Mutating a minibinder against a Sordariomycetes SMP domain-containing protein

The target is an SMP domain-containing protein from Sordariomycetes, possibly a single domain of it.

Target sequence: MEGDIPQKDELQARAMEGRPITQSEASTIATNESDMTGHGPIKGGTAATAQSIHDRQQNFLEKAGDIARKPIDEITKKDAAEVQSAESRLAGGPVGRGSFSSDVQSVADQNARASRE

Starting binder sequence: NWSLRELADYLRILLFRLRRRRRRPSRREAEVVREARRAAEEAEREGIDEEEVRIIRELVEEIDEFEEALRAAA

Computed backbone of the complex, before any changes:
């Protein structure tokens, strides 16, 4: 009927696939969780997890978007380090080949090589 | 649902990755592109967020053009 609260692992998987966990969804989960328990927010609960993932997703989106707006030849190794940090926080661990930050690192390395010429 | 600004940022990131990897969007990525197009169309009909609508349309067109270019090169 109501209380269709997603699992924490589902939320993490959705975020990693790029599907948004919005502030509105995080707030709805918090309301449903409070209604089900009759209490305020649960430490380490699904609502707290959804809010955390939303915040990390937003931070990544902002950092990565800033970089994607740059002319390709202005992307630096510092840019790569900053977005790697944001992407790792979203993933909950290190990111590797195929990640946005690895693509940015490759561009930054190419730019550094070009400036030696 | 993400705001139009957040969708625009997602599309910028996606286009960057597609160009770098010389690949088409995945099924999930394509779903976000369709969502962004629908959100922009809805905002246009309501007469709101005109600048964001323009940006999203441009990004979607660039993604479509990139896909066509890949297809033509294959």
């Amino acid at each position: 009927m109501e209380g269709d609260i997603p699992q924490k692992d589902e939320l993490q998987a959705r975020a990693m696939e790029g599907r948004p966990i919005t502030q509105s969804e995080a707030s709805t989960i918090a309301t449903n969780e409070s209604d089900m328990t009759g209490h305020g927010p649960i430490k380490g609960g699904t609502a707290a997890t959804a809010q955390s993932i939303h915040d990390r997703q937003q931070n990544f989106l902002e950092k990565a978007g800033d970089i994607a707006r740059k002319p390709i030849d202005e992307i630096t190794k510092k840019d790569a380090a900053e977005v790697q940090s944001a992407e790792s926080r979203l993933a909950g661990g290190p990111v590797g080949r195929g990640s946005f930050s690895s693509d940015v690192q490759s561009v930054a390395d190419q730019n550094a090589r070009a400036s030696r010429e | 649902n993400w705001s139009l600004r957040e969708l625009a940022d997602y599309l910028r990131i996606l286009l960057f990755r597609l160009r770098r990897r010389r690949r088409r969007p995945s099924r999930r990525e394509a779903e976000v592109v369709r969502e962004a197009r629908r959100a922009a169309e809805e905002a246009e009909r309501e007469g709101i967020d005109e600048e964001e609508v323009r940006i999203i349309r441009e990004l979607v067109e660039e993604i479509d053009e990139f896909e066509e270019a890949l297809r033509a090169a294959a």

Every structure and every effect on binding described here comes from computation, and none has been measured.

1. The first mutant, N1Y/E6F, is predicted to weaken binding relative to the starting design, which remains the incumbent. Binder position 1 lies in a loop and only grazes target T22, whether it is asparagine or tyrosine. The clearer change is on helix 1, where E6 hydrogen-bonds to target Q58 and rests against both Q58 and L61. Phenylalanine still touches Q58, but it cannot make the hydrogen bond and loses L61 as well. That is the likelier source of the loss, although the two mutations are not separated.

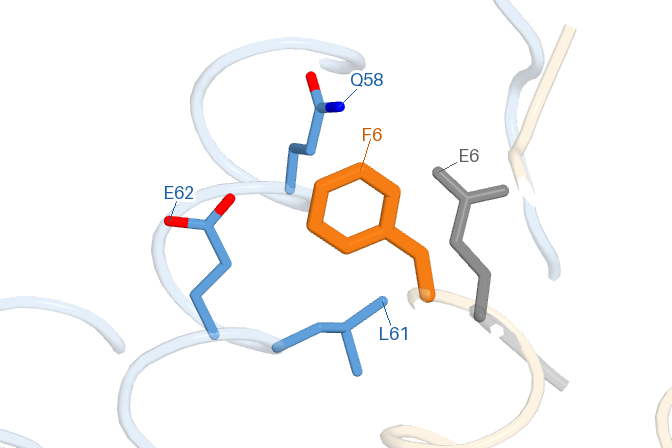
E6F is shown with the old side chain in gray, the new one in orange, and target Q58, L61 and E62 in blue. Only one of the repeated predictions is pictured each time, with dashes for its possible hydrogen bonds; some don't hold up in repeat predictions, and the text doesn't count them.

2. I13L/R20T also weakens predicted binding. In the incumbent, I13 of helix 1 sits on a nonpolar patch formed by target L61, A64, G65 and F100. Two turns along, R20 lies against target D103 and V107 and hydrogen-bonds to S106 and Q110. The mutant cannot be placed reliably on the target, so there are no new contacts to compare. The different branching of leucine, the shorter reach of threonine or both could be responsible.

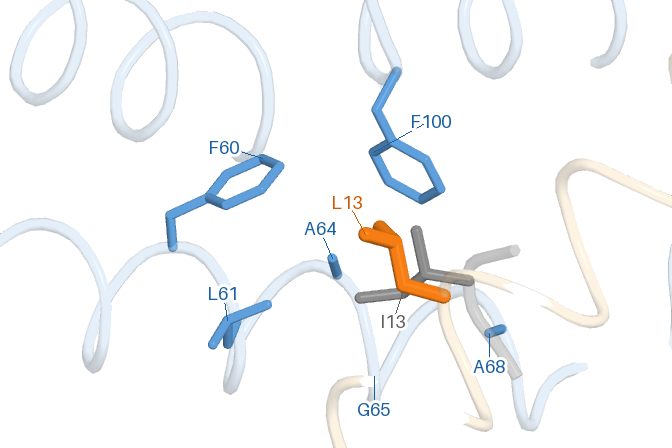
I13L is shown with target F60, L61, A64, G65, A68 and F100.

3. With E6H/R17W, binding is expected to be weaker than the incumbent's. H6 keeps a hydrogen bond to target Q58 and adds one to E62, but leaves L61. On the same helix, binder R17 gives up a salt bridge with target D103 and a hydrogen bond to the G98 backbone. The tryptophan replacing it lies against target S99 and F100 and hydrogen-bonds to D103. Binder D9 and Y10 also pick up target G65 and L61, respectively. With gains as well as losses, the contacts do not clearly explain the result.

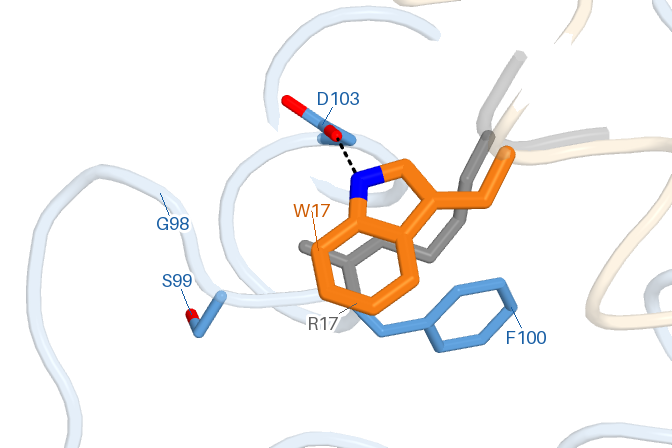
R17W appears beside target G98, S99, F100 and D103.

4. W2Y/F16L is predicted to weaken binding. W2, at the start of helix 1, rests on target P20, while binder F16 occupies a broad hydrophobic patch made of target A68, I72, I75, F100 and V104. No dependable bound arrangement emerges for the mutant. Both mutations shrink an aromatic side chain, so a loss of buried surface is a reasonable inference, but it cannot be assigned to either position.

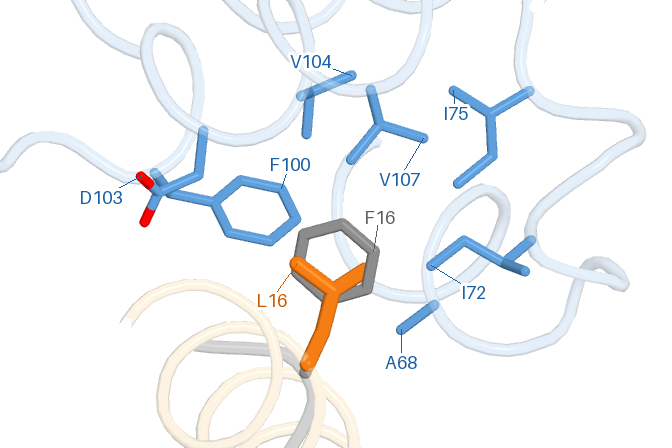
F16L is drawn among target residues including A68, I72, I75, F100 and V104.

5. Predicted binding is essentially unchanged by E6D/V60I, and the incumbent stays. Aspartate is a methylene shorter than glutamate, yet D6 still hydrogen-bonds to target Q58 and touches L61, giving up only the packing against Q58. Binder position 60, on helix 3, makes no lasting contact with the target as either valine or isoleucine. A largely preserved interface fits the neutral result.

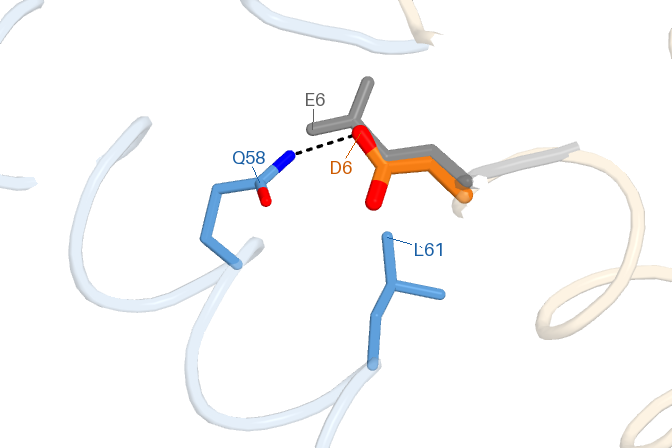
E6D is shown next to target Q58 and L61.

6. E6G/F16V is predicted to weaken binding severely, and the mutant has no well-defined position on the target. Glycine removes the side chain that meets target Q58 and L61, and it generally destabilizes helices. Valine is much smaller than the ring it replaces and probably cannot span the patch around target I75, F100 and V104. The drop may be so large because two separate parts of helix 1 suffer together.

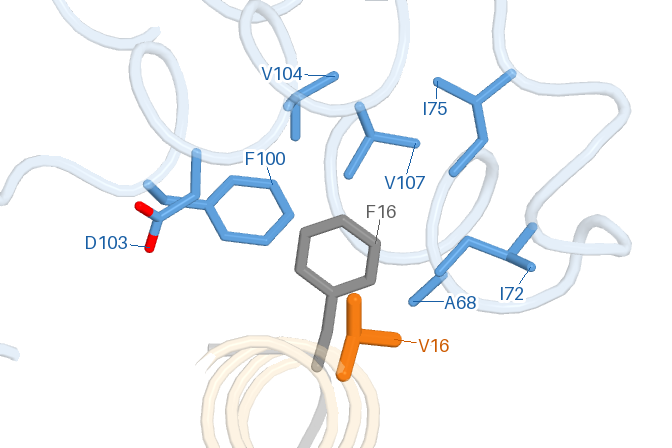
F16V is shown with target A68, I72, I75, F100, D103, V104 and V107.

7. For N1H/R12L, the prediction is weaker binding. H1 brushes target T22 just as asparagine does. R12, on helix 1, lies against target R69, bringing two positive charges close together, and leucine keeps that contact while removing the repulsion. That ought to help, so the contacts do not account for the outcome. Removing the charge is not sufficient, at least in this pairing.

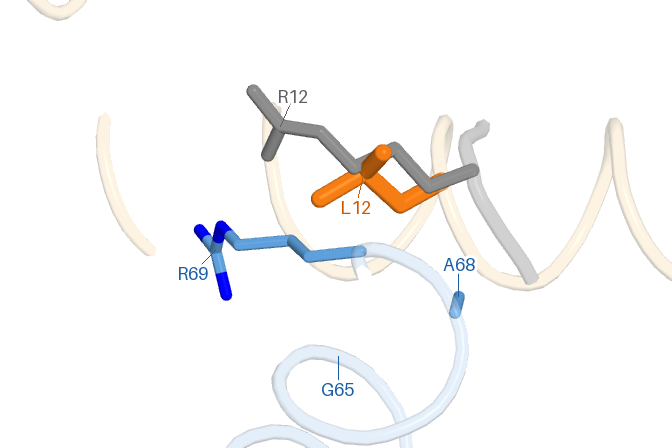
R12L appears with target G65, A68 and R69.

8. R17M/R20V is predicted to strengthen binding, and this mutant becomes the incumbent. M17 stays against target F100 but gives up the salt bridge to D103 and the hydrogen bond to the G98 backbone. V20 stays against target D103 and V107, without arginine's hydrogen bonds to S106 and Q110. Binder F16 also slips off target I72. These are all losses, so the contacts alone do not explain the gain. Perhaps these nonpolar side chains cover F100 and V107 at a lower cost in desolvation and flexibility than the arginines, though neither mutation can be credited separately.

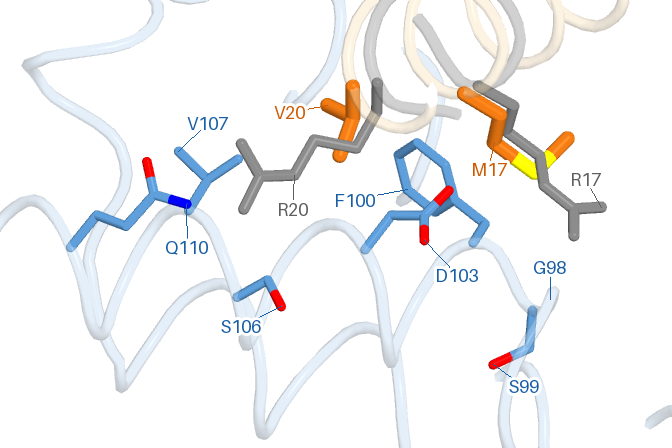
R17M and R20V are drawn with target G98, S99, F100, D103, S106, V107 and Q110.

9. Adding D9H/F16K to the new incumbent greatly weakens predicted binding. D9, on helix 1, forms a salt bridge with target R69, and histidine lacks the negative charge to sustain it. Lysine at binder position 16 brings a charge to the mostly hydrophobic surface of target A68, I75, F100 and V104. Burying it would probably be costly even with target D103 nearby, but the mutant's placement is too uncertain to confirm this.

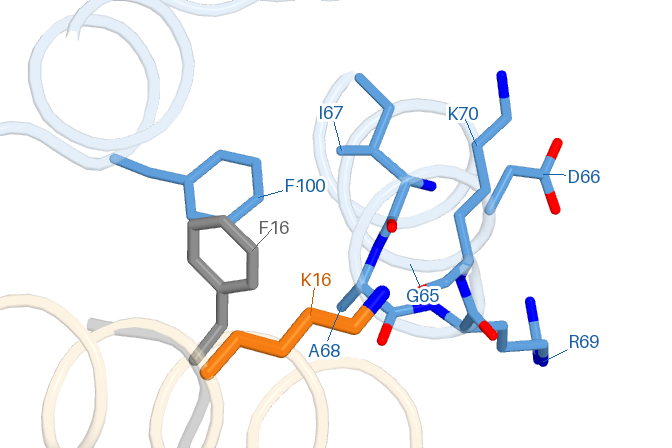
F16K, with the mutant laid onto the incumbent's pose, is shown near target residues including G65, A68, R69 and F100.

10. E6Q/R28Y is expected to weaken binding. Q6 retains the hydrogen bond to target Q58 but no longer nestles against Q58 or L61. On helix 2, binder R28 sits close to the like-charged target R19, and tyrosine relieves this while settling against target G18 and R19. Since that change looks favorable, the lost packing at position 6 is the more plausible cause, although it is not isolated.

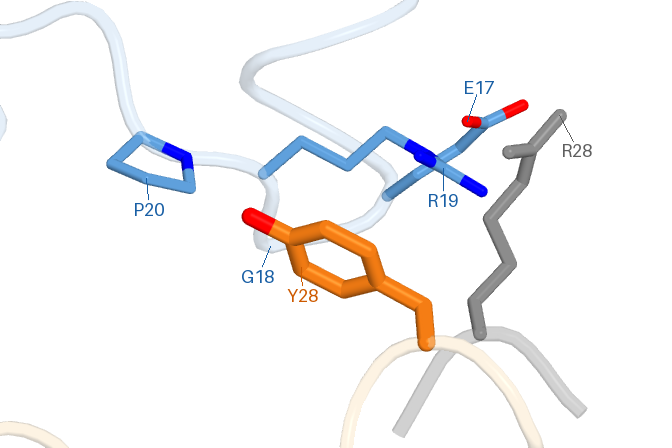
R28Y is shown beside target E17, G18, R19 and P20.

11. Weaker binding is also predicted for M17K/R28H. Binder K17 still touches target F100, and H28 rests on target R19 and hydrogen-bonds to the backbone of target E17. Elsewhere, binder Y10 gains target G18 and F16 regains target I72, while binder W2 and E6 both lose target L61. A charge beside F100 and poorer coverage of L61 may outweigh the additions, but the picture is mixed.

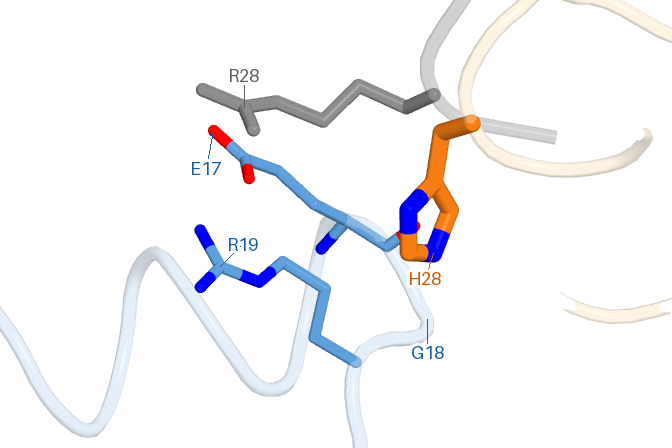
R28H is drawn with target E17, G18 and R19.

12. I13V/M17N sharply weakens computed binding. The smaller V13 keeps target A64 and F100 but no longer reaches L61. N17 loses methionine's contact with target F100 and only skims D103. The effects extend along the helix, as binder W2 and E6 lose target L61 and D9 loses its salt bridge with target R69. Shortening both side chains appears to loosen the seating of helix 1 as a whole.

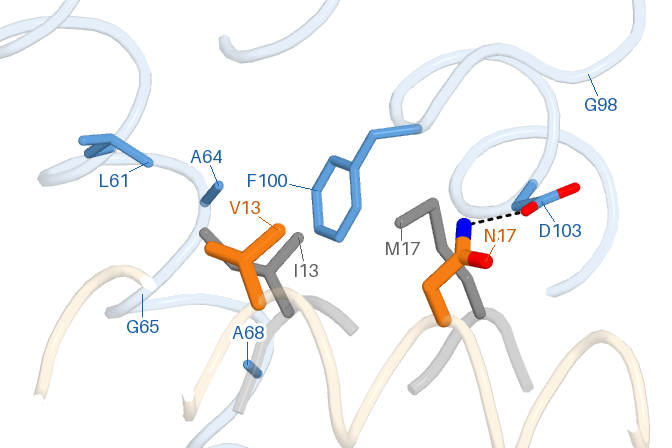
I13V and M17N appear with target residues including L61, A64, F100 and D103.

13. With E6M/D9N, binding is predicted to strengthen, and both mutations join R17M/R20V in the incumbent. M6 gives up the hydrogen bond to target Q58 and lies against target P20, Q57 and L61. N9 exchanges the salt bridge with target R69 for a hydrogen bond to the L61 backbone and close contact with L61 and G65. Binder W2 moves from target L61 to Q58, while binder L7 and Y10 gain target P20 and G18, respectively. Together, the flexible nonpolar side chain and the small neutral amide seem to let the early turns of the helix fit more closely.

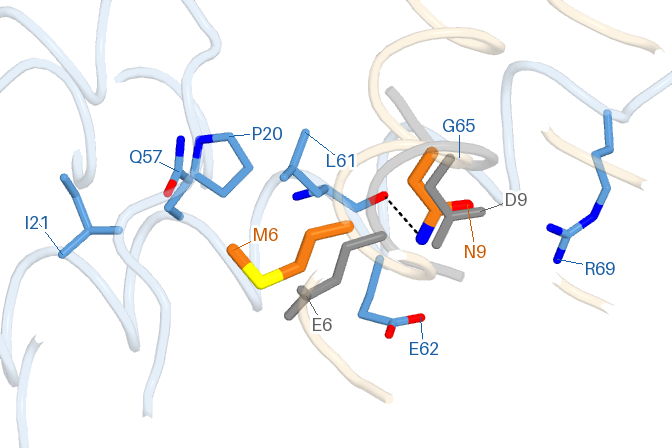
E6M and D9N are shown with target P20, I21, Q57, L61, E62, G65 and R69.

14. M6E/N9F is predicted to weaken binding drastically, and it yields no trustworthy model of the complex. Glutamate returns a charge to the place where methionine meets target L61, and phenylalanine puts a large ring where asparagine fits against target L61 and G65. Earlier incumbents accommodate E6, which makes crowding by F9 a reasonable suspicion, though the reversion may contribute.

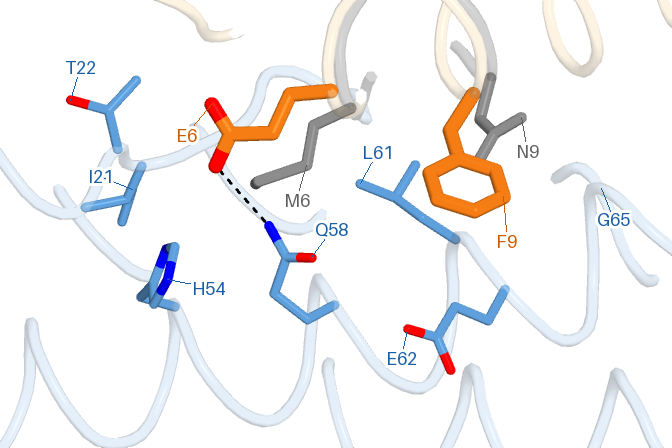
M6E and N9F are drawn with target residues including H54, Q58, L61, E62 and G65.

15. N1S/R12Y strengthens predicted binding and is carried into the incumbent. Binder position 1 has no persistent target contact before or after. Y12 keeps the contact with target R69 without the charge repulsion, and binder I13 gains target G65. Meanwhile, N9 loses its hydrogen bond to the target backbone and R28 loses contact with target E17. An aromatic ring can pair favorably with arginine, which might explain the contrast with leucine in mutant 7. However, the two mutants also differ at position 1 and in their backgrounds.

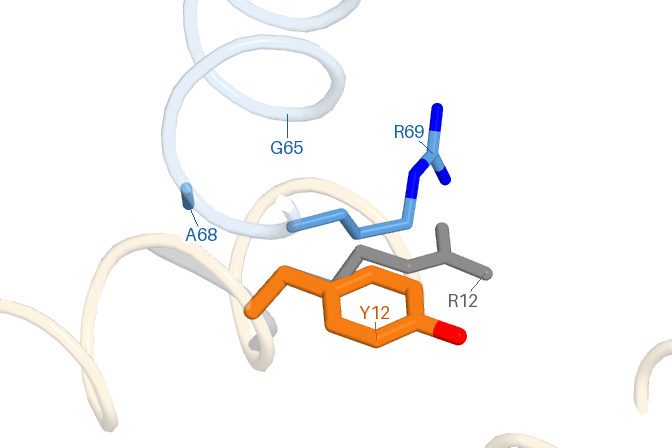
R12Y is shown alongside target G65, A68 and R69.

16. I13E/E35D leaves predicted binding about where it is, so the incumbent is retained. E13 keeps target F60, A64 and F100, loses L61 and G65, and comes near the like-charged target E87. On helix 2, D35 preserves the salt bridge with target R19 but no longer lies against it. Glutamate's methylenes may stand in for part of isoleucine, but the contacts do not really explain why a charge is tolerated on this nonpolar patch.

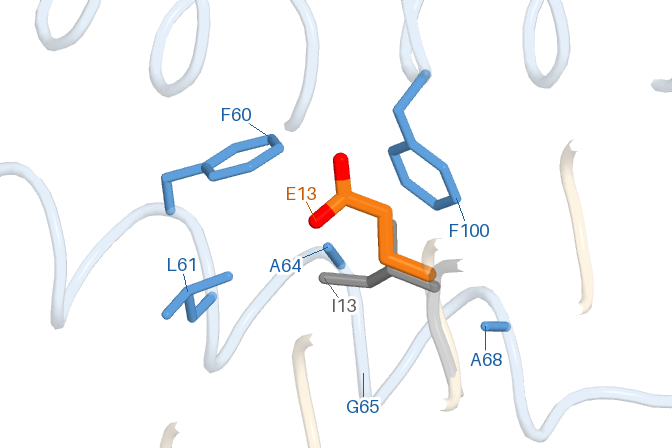
I13E appears among target F60, L61, A64, G65, A68 and F100.

The best design overall is mutant 15, which carries N1S/E6M/D9N/R12Y/R17M/R20V. It is predicted to bind far more strongly than the starting design, and its interface is modelled with confidence.

Final binder sequence: SWSLRMLANYLYILLFMLRVRRRRPSRREAEVVREARRAAEEAEREGIDEEEVRIIRELVEEIDEFEEALRAAA

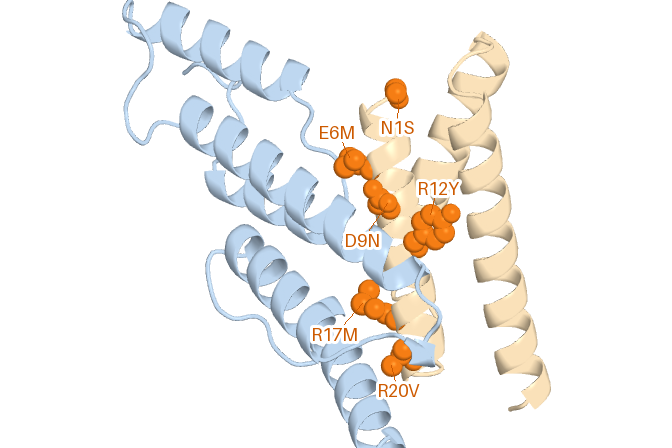
The final complex is shown with the target in pale blue, the binder in pale orange, and the side chains that differ from the start as orange spheres.

The predictions favor a binder that lays one largely nonpolar helical face across the target, from P20 and L61 to F100 and V107. In the final model, binder F16 covers target A68, I75, F100, D103, V104 and V107. A large aromatic residue looks preferable here, since every mutant replacing it is predicted to bind more weakly, albeit always with a second mutation. Binder I13 spans target F60, L61, A64, G65 and F100, but its requirements are less clear, because the glutamate mutant holds level while the leucine and valine mutants do not.

Around this core, the predictions favor neutral side chains over several of the original charged ones. Methionine at binder position 6 and a small amide at 9 suit the surface around target L61, tyrosine at 12 suits target R69, and methionine at 17 with valine at 20 suits target F100 and V107. All of these preferences come from paired mutations. Binder W2 covers the end of the site at target P20, I21, T22, H54 and Q58. Salt bridges remain around the edges, joining binder R5 to target E62, binder R21 to target D103, and binder E31 and E35 to target R19.

The predictions argue against a smaller or charged residue at binder position 16, glycine or a ring at 6, a ring at 9, and shortening 13 and 17 together. They also give little reason to pursue extra hydrogen bonds at the expense of close packing on target L61 and F100.